Swaps in a nanobody against a phage tail assembly protein

The starting design was a 121-residue nanobody modelled against a phage tail assembly protein from an unclassified Bradyrhizobium, possibly a single domain of it. All structures and binding changes here were computed, and none was measured at the bench.

Target: MTASSGRALKARRVTKSAKAERMTEAAKDGAQQQDAPKPNNIIPLSEPVKFGEETIKQLEYRKPTGRDIVECGHPLKFDFASDPPQITLDERKMAAMMSVLYRQPPSVISQLSPNDWTTAAWALAGFFTPDLMKL

Starting design: QVQLVETGGGSVQAGDSLTLSCAASERLENFFLMGWYRQVPGKEREPVAALFIHTGRTNYADSVEGRFTISRDNAKNTMYLRMSSLKPEDTAVYYCAANSDPRYLLGFDYWGQGTQVTVSS

Modelled complex:
Amino acid sequence: MTASSGRALKARRVTKSAKAERMTEAAKDGAQQQDAPKPNNIIPLSEPVKFGEETIKQLEYRKPTGRDIVECGHPLKFDFASDPPQITLDERKMAAMMSVLYRQPPSVISQLSPNDWTTAAWALAGFFTPDLMKL
Amino acid sequence: QVQLVETGGGSVQAGDSLTLSCAASERLENFFLMGWYRQVPGKEREPVAALFIHTGRTNYADSVEGRFTISRDNAKNTMYLRMSSLKPEDTAVYYCAANSDPRYLLGFDYWGQGTQVTVSS
């Protein structure tokens, strides 16, 4: 039961090193922090998604442009009245943006587990926030 | 429990370069945002640089833009601040900070104890 629940550290991250547990990823043999670093733009899924005969085990995103915002809408909502300012997701626009940036059909995005969906969505959020030094 | 430890501070001459390190007790990918702040005694702590961990996007205060560079090495769980063309007004205690709650911009939950940077003219 261990690996998925409470495993803030178990969430396979795009730049996470290493592992091997039971699990979902390769056999991670004794090597601790010396596993090769993973690319920054990859989000491993804790619950793989089937699409046709394929099993999708990770998501890889590209950088957005303004065209992506025009097509998908802006995926964040801002509350500058709070201190510190808060951001929340516009879930429908973010799901569309995720389909475009992760290059996966909307059906794959909609079938992600809630935890994987949330992790993948927030991984993109930094592209859409305002300049933090101007707040 | 998350711990952040700054190293690399010291005394240098105006125009010199210095690199600060921030070692985290866990993987940097667990955070949404990390950053550097600095504080001169008697003044408010001010932001210097910020890094969105997943996207790699960076932001800099106007006073350091072009002179300071934030970066990281995920394999070492370490964030860096490379400071070049240092000026006496950069003298301060520098703190690294991190948050894991993406809903709060600049709402940092974790702070290091700070490292002194002194720049002599």

Numbering runs sequentially along each chain, not by an antibody scheme. The binder's CDR2 lay against the target's helix at Trp122 to Phe128 and the loop that follows it. CDR3 reached from that loop to the target's Pro84 to Ile87, CDR1 touched Ala125 and Leu132, and framework Asp62 formed a salt bridge with the target's Lys134. Each candidate was made by swapping binder residues in the incumbent, the best design up to that point.

The first candidate combined proline 102 to aspartate with leucine 106 to threonine, and in silico it looked like a large downgrade. These CDR3 residues had rested on the target's Trp122 and Leu132, respectively. The candidate could not be placed reliably, so its contacts were unknown. Both swaps put polar groups against hydrophobic partners, a plausible cost, but neither could be blamed alone.

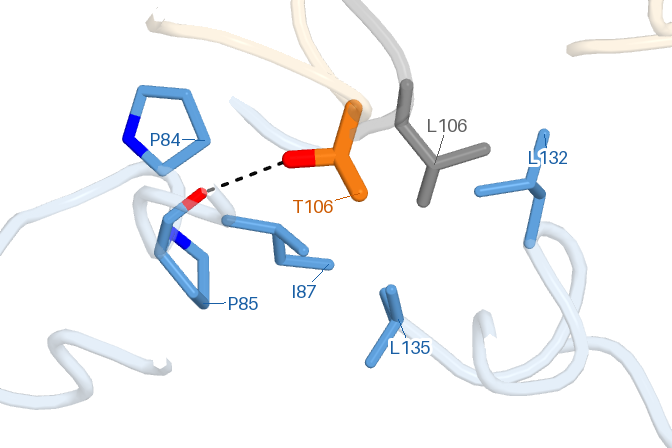
Leucine 106 to threonine near the target's Pro85, Ile87 and Leu132, with the old side chain gray, the new one orange and target residues blue. Here and below, any dashes link polar atoms that lie close in one sampled model; a bond that most other predictions lack is treated as absent in the text.

With arginine 57 to lysine, predicted binding deteriorated relative to the incumbent. In CDR2, Arg57 had hydrogen-bonded to the target backbone at Gly126, Thr129 and Pro130, and to the Thr129 side chain. Lysine kept only the backbone bonds to Gly126 and Thr129, and the pose shifted, costing packing elsewhere. Charge alone was apparently not enough: arginine's broad guanidinium group can reach more acceptors at once than lysine's amine.

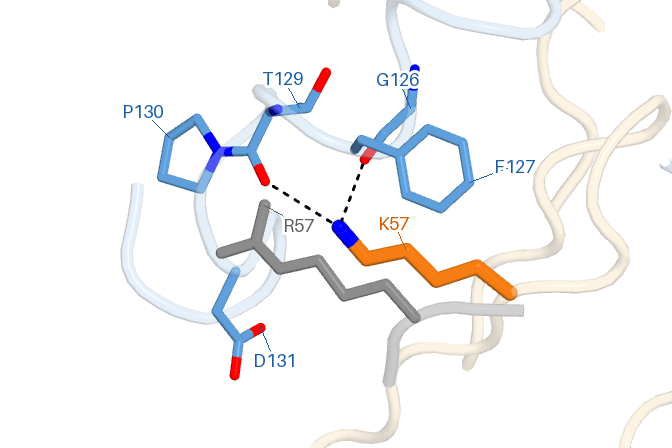
Arginine 57 to lysine beside the target's Gly126, Thr129 and Pro130.

Leucine 105 to arginine reduced modelled engagement of the target. Leu105 of CDR3 had nestled among the target's Ile87, Thr129, Pro130, Leu132 and Leu135, its backbone bonded to that of Pro85. Arginine lay against Pro84 instead. The binder's Leu106 took over the Pro85 bond and the Ile87 packing, while its Arg103 lost a backbone bond to Ile87. The loop seemed to have slipped to keep a charge out of a greasy site.

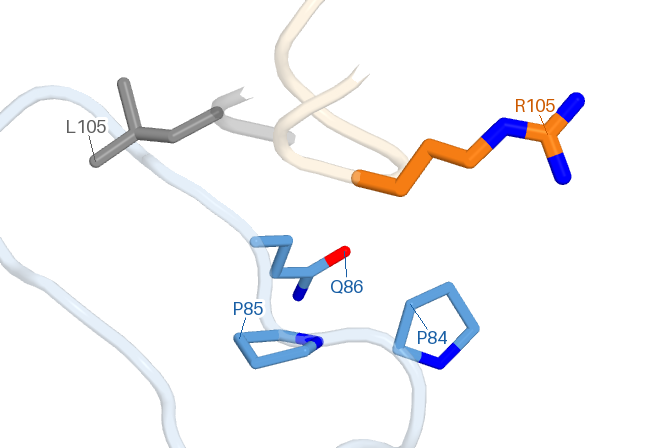
Leucine 105 to arginine by the target's Pro84, Pro85 and Gln86, with the old binder laid onto the new pose.

Checked computationally, asparagine 59 to tyrosine came out as a major step down. Asn59 had touched the target's Asp131 and Met133 and hydrogen-bonded to the backbone of Leu132. No trustworthy pose emerged with tyrosine. A large ring probably could not reproduce the short amide's close approach to that backbone.

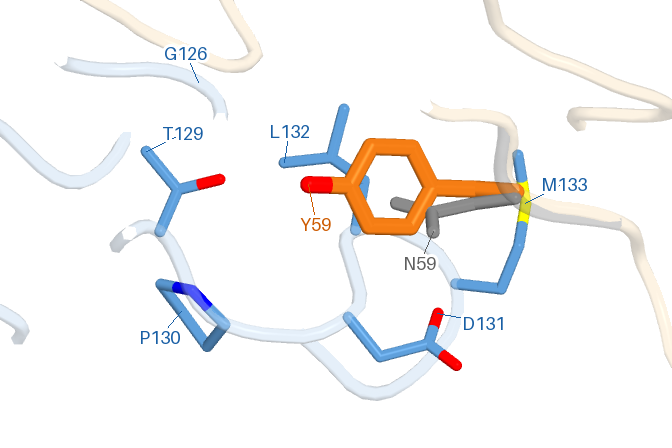
Asparagine 59 to tyrosine near the target's Asp131, Leu132 and Met133, with the variant laid onto the earlier pose.

For methionine in place of leucine 33, the prediction was weaker binding. Both side chains at this CDR1 position met the target's Leu132, but the pose moved and the binder's Leu105 lost touch with Leu135. Leucine's compact, branched shape may have mattered beyond its hydrophobicity.

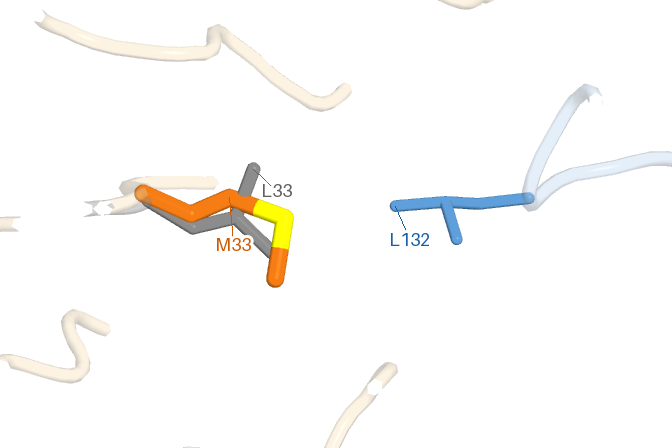
Leucine 33 to methionine against the target's Leu132, with the old binder laid onto the new pose.

The computed effect of tyrosine 104 to arginine was a loss of engagement. The tyrosine had lain on the target's Pro84 and Gln86, whereas arginine only grazed Ile87. The backbone bonds from the binder's Arg103 to Ile87 and Leu105 to Pro85 both disappeared. Aromatic rings stack well on proline, and this one had probably held CDR3 in register.

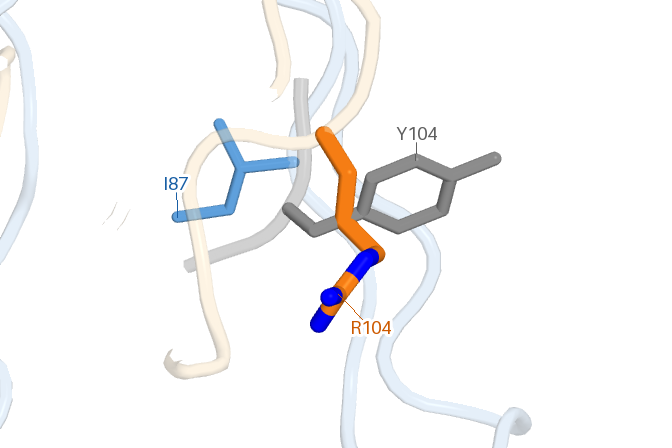
Tyrosine 104 to arginine near the target's Ile87, with the old binder laid onto the new pose.

Histidine 54 to serine looked like an upgrade in the model. His54 of CDR2 had packed on the target's Ala123 and bonded through its backbone to Tyr61. Serine kept both contacts and added side-chain hydrogen bonds to Tyr61 and the Ala123 backbone. A small hydroxyl apparently reached partners that the bulkier imidazole could not. This candidate became the incumbent.

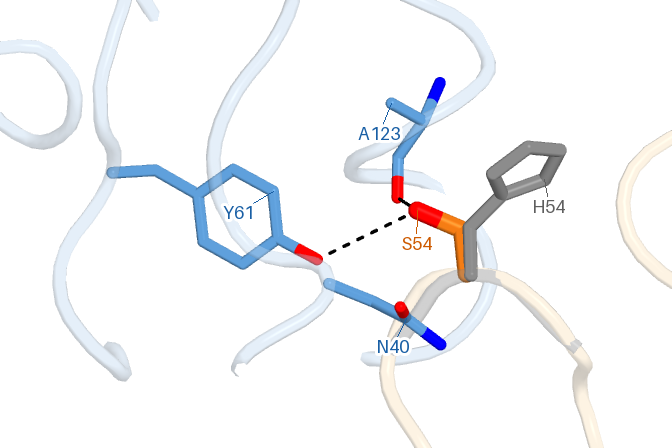
Histidine 54 to serine near the target's Asn40, Tyr61 and Ala123, with the old binder laid onto the new pose.

After leucine 105 to valine, predicted binding fell below that of the Ser54 incumbent. Valine still touched the target's Ile87 and Leu132 but gave up Leu135 and both the packing and the backbone bond with Pro85. The binder's Arg57 also lost its bond to the Thr129 side chain. Valine was hydrophobic but probably too short to fill the site.

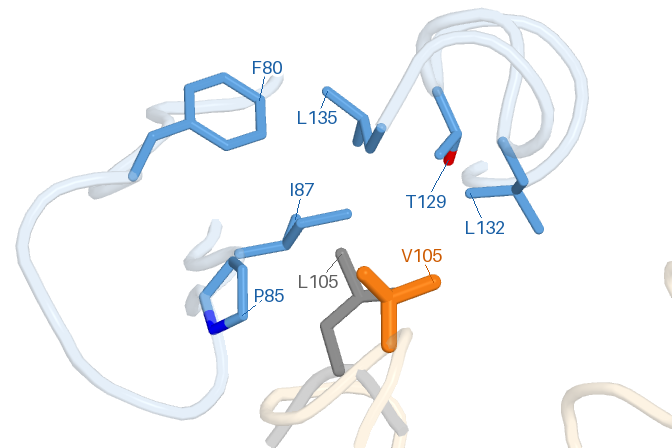
Leucine 105 to valine among the target's Pro85, Ile87, Leu132 and Leu135.

Leucine 33 to tyrosine lowered modelled engagement. The ring still met the target's Leu132, but the binder's Asn59 and Leu105 stopped packing on that residue, and Arg57 lost its bond to the Pro130 backbone. As with methionine, the direct contact survived while others suffered, suggesting that a longer side chain here unsettled the surrounding fit.

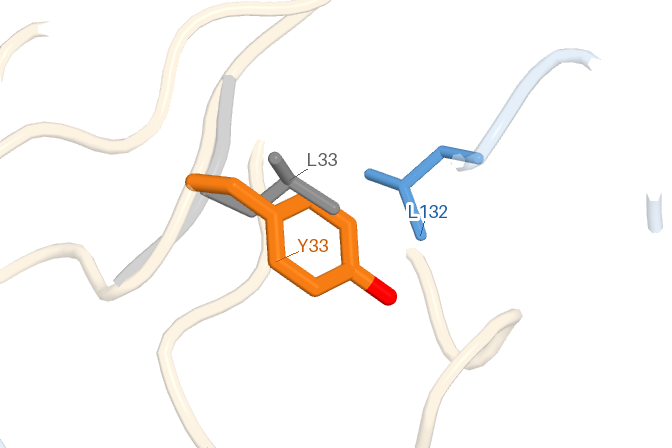
Leucine 33 to tyrosine against the target's Leu132, with the old binder laid onto the new pose.

In silico, leucine 28 to isoleucine was a wash. Neither residue at this CDR1 position touched the target consistently, and although the pose shifted, the incumbent stayed.

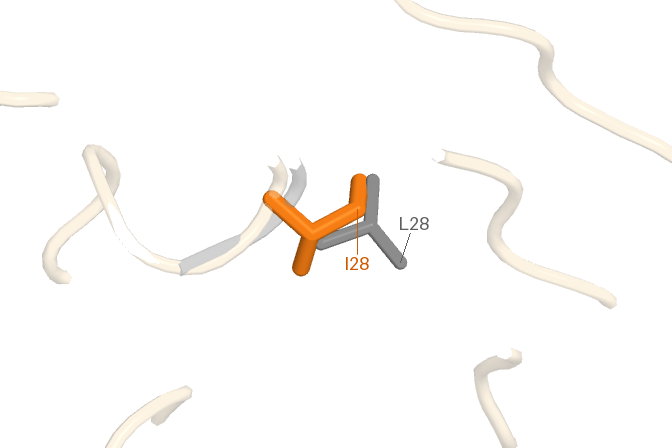
Leucine 28 to isoleucine, with no target residue close enough to draw.

With threonine 55 to leucine, binding was predicted to weaken. Thr55 had sat on the target's helix at Leu124, Gly126 and Phe127. Leucine kept Gly126 and Phe127 but traded Leu124 for Tyr61, in a different pose. The larger side chain may have prevented CDR2 from sitting as snugly on the helix.

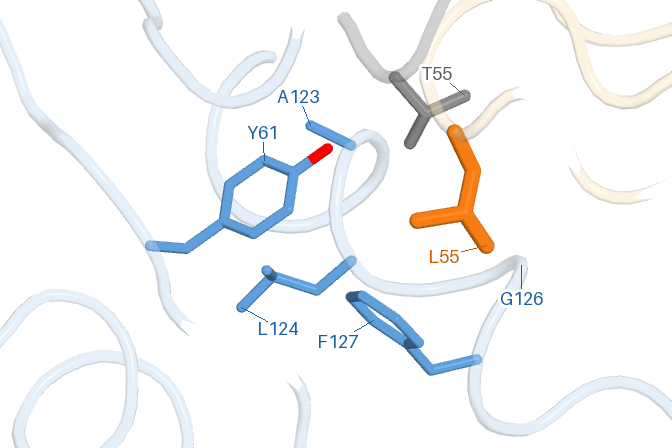
Threonine 55 to leucine beside the target's Tyr61, Leu124, Gly126 and Phe127.

Arginine 57 to tyrosine cut computed engagement sharply. The hydrogen bonds to the target's Gly126, Thr129 and Pro130 all vanished. In a changed pose, tyrosine bonded to the backbone of Asn40 and lay against Ile42, Ile43, Pro44, Thr119 and Ala123. These new contacts did not compensate, which again suggested that arginine's spread of hydrogen-bond donors anchored the binder.

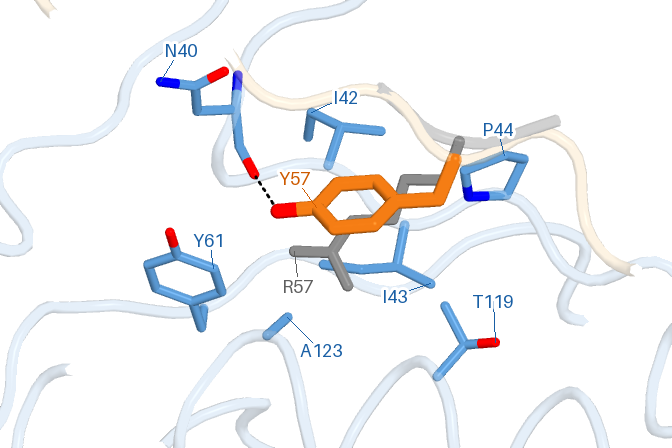
Arginine 57 to tyrosine near the target's Asn40, Ile42, Pro44 and Ala123, with the old binder laid onto the new pose.

Glycine 107 to alanine came through the calculation as an upgrade. The CDR3 glycine had only brushed the target's Arg7, while alanine packed on Pro84. The added methyl group, and perhaps a stiffer loop, seemed to outweigh the packing lost between the binder's Asn59 and the target's Leu132, and between Leu105 and Leu135. Ala107 joined Ser54 in the incumbent.

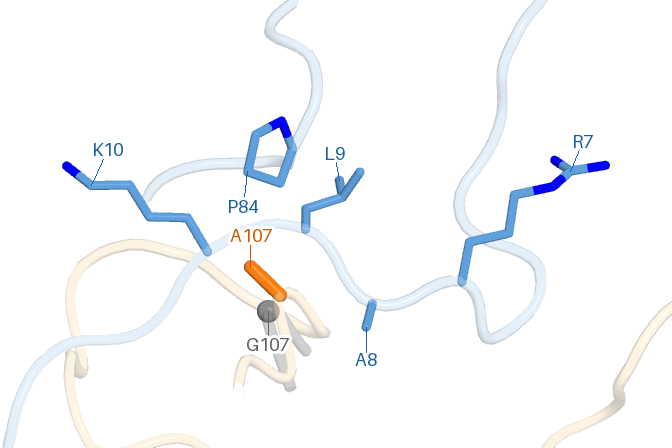
Glycine 107 to alanine near the target's Arg7, Lys10 and Pro84.

Leucine 28 to isoleucine, tried on this new incumbent, left predicted binding about the same. The position again had no lasting contact with the target, and the swap was not kept.

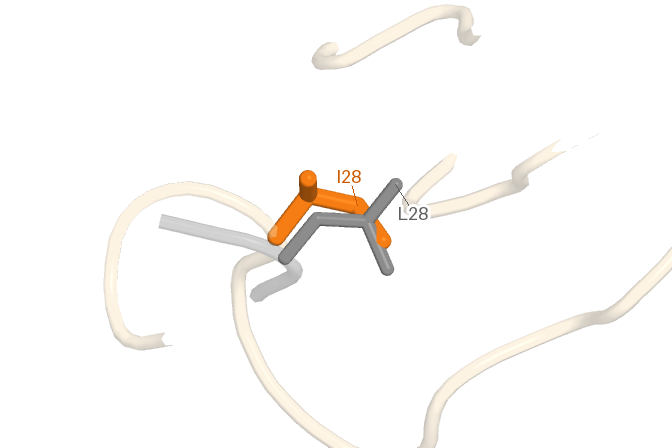
Leucine 28 to isoleucine, with no target residue within drawing range.

Pairing leucine 28 to isoleucine with asparagine 99 to glutamine increased modelled engagement. Neither position held a steady target contact before or after, and the pose was different, so direct contacts did not explain the gain. Since Ile28 alone had been neutral on the same incumbent, Gln99 in CDR3 was the likelier cause, by itself or with Ile28. Both were carried forward.

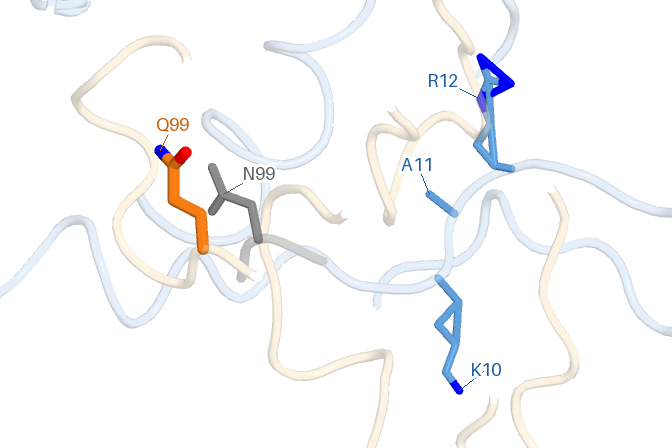
Asparagine 99 to glutamine near the target's Lys10, Ala11 and Arg12.

Leucine 106 to phenylalanine looked like a downgrade in the model. Leucine had touched only the target's Leu132, and the ring reached Asp131 and Leu135 as well, but the binder sat differently. The extra bulk may have disturbed the fit more than the wider contact helped.

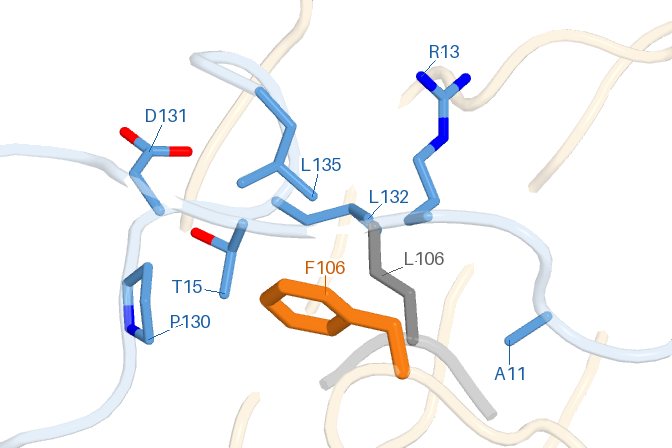
Leucine 106 to phenylalanine by the target's Asp131, Leu132 and Leu135, with the old binder laid onto the new pose.

With asparagine 59 to valine and leucine 105 to isoleucine together, predicted binding declined. Valine packed on the target's Asp131, Leu132 and Met133, as asparagine had, but lacked its hydrogen bond to the Leu132 backbone. Isoleucine retained Pro85, Ile87 and Leu135 and gained Phe80, while losing Thr129, Pro130 and Leu132. The pose changed too, and either swap could have been responsible.

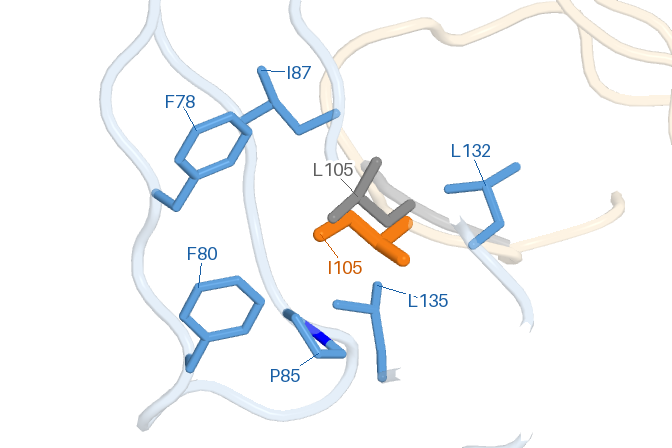
Leucine 105 to isoleucine among the target's Phe80, Pro85, Ile87 and Leu135, with the old binder laid onto the new pose.

Phenylalanine 52 to methionine greatly reduced computed engagement. The CDR2 ring had covered the target's Gly126, Thr129 and Leu132, and methionine reached only Gly126. The binder's Phe32 also left Ala125, Thr55 left Leu124, and Ser54 lost its side-chain bond to Tyr61. The broad, rigid ring had probably seated this whole part of the interface.

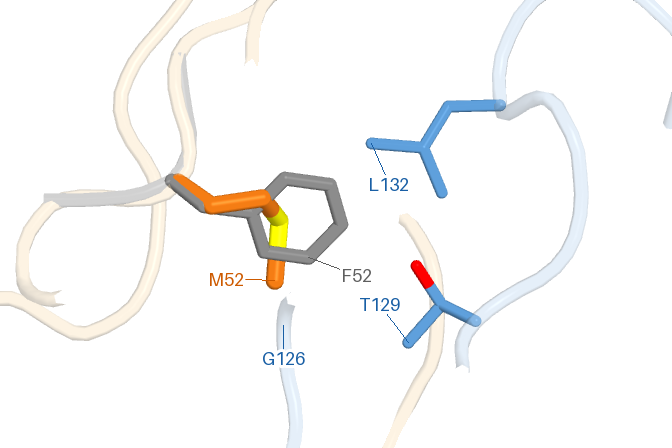
Phenylalanine 52 to methionine by the target's Gly126, Thr129 and Leu132, with the old binder laid onto the new pose.

The best design overall carried Ile28, Ser54, Gln99 and Ala107. It was predicted to bind far better than the start, with a confidently modelled interface.

Final design: QVQLVETGGGSVQAGDSLTLSCAASERIENFFLMGWYRQVPGKEREPVAALFISTGRTNYADSVEGRFTISRDNAKNTMYLRMSSLKPEDTAVYYCAAQSDPRYLLAFDYWGQGTQVTVSS

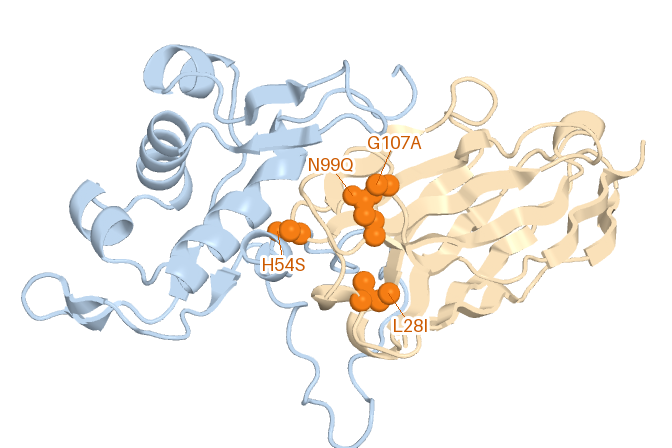
The whole final complex, with the target pale blue, the binder pale orange and the side chains that differ from the start as orange spheres.

The predictions favored a binder that combined hydrogen bonds to the target's exposed backbone with closely fitted packing around its Leu132. In CDR2, that meant an aromatic ring at 52, a small hydroxyl at 54, compact threonine at 55, arginine at 57 and asparagine's short amide at 59. In CDR3, they favored a ring at 104 on the target's Pro84, leucine at 105 between its Ile87 and Leu132, and alanine over glycine at 107, with the backbone bonded to its Pro85 and Ile87. Leucine suited binder positions 33 and 106, and glutamine 99 seemed to help indirectly.

They disfavored added bulk at binder positions 33, 55, 59 and 106, arginine at 104 or 105, a shorter side chain at 105, and giving up Phe52 or Arg57. On this target, small swaps that preserved those anchors fared better in the models than larger side chains that touched more residues.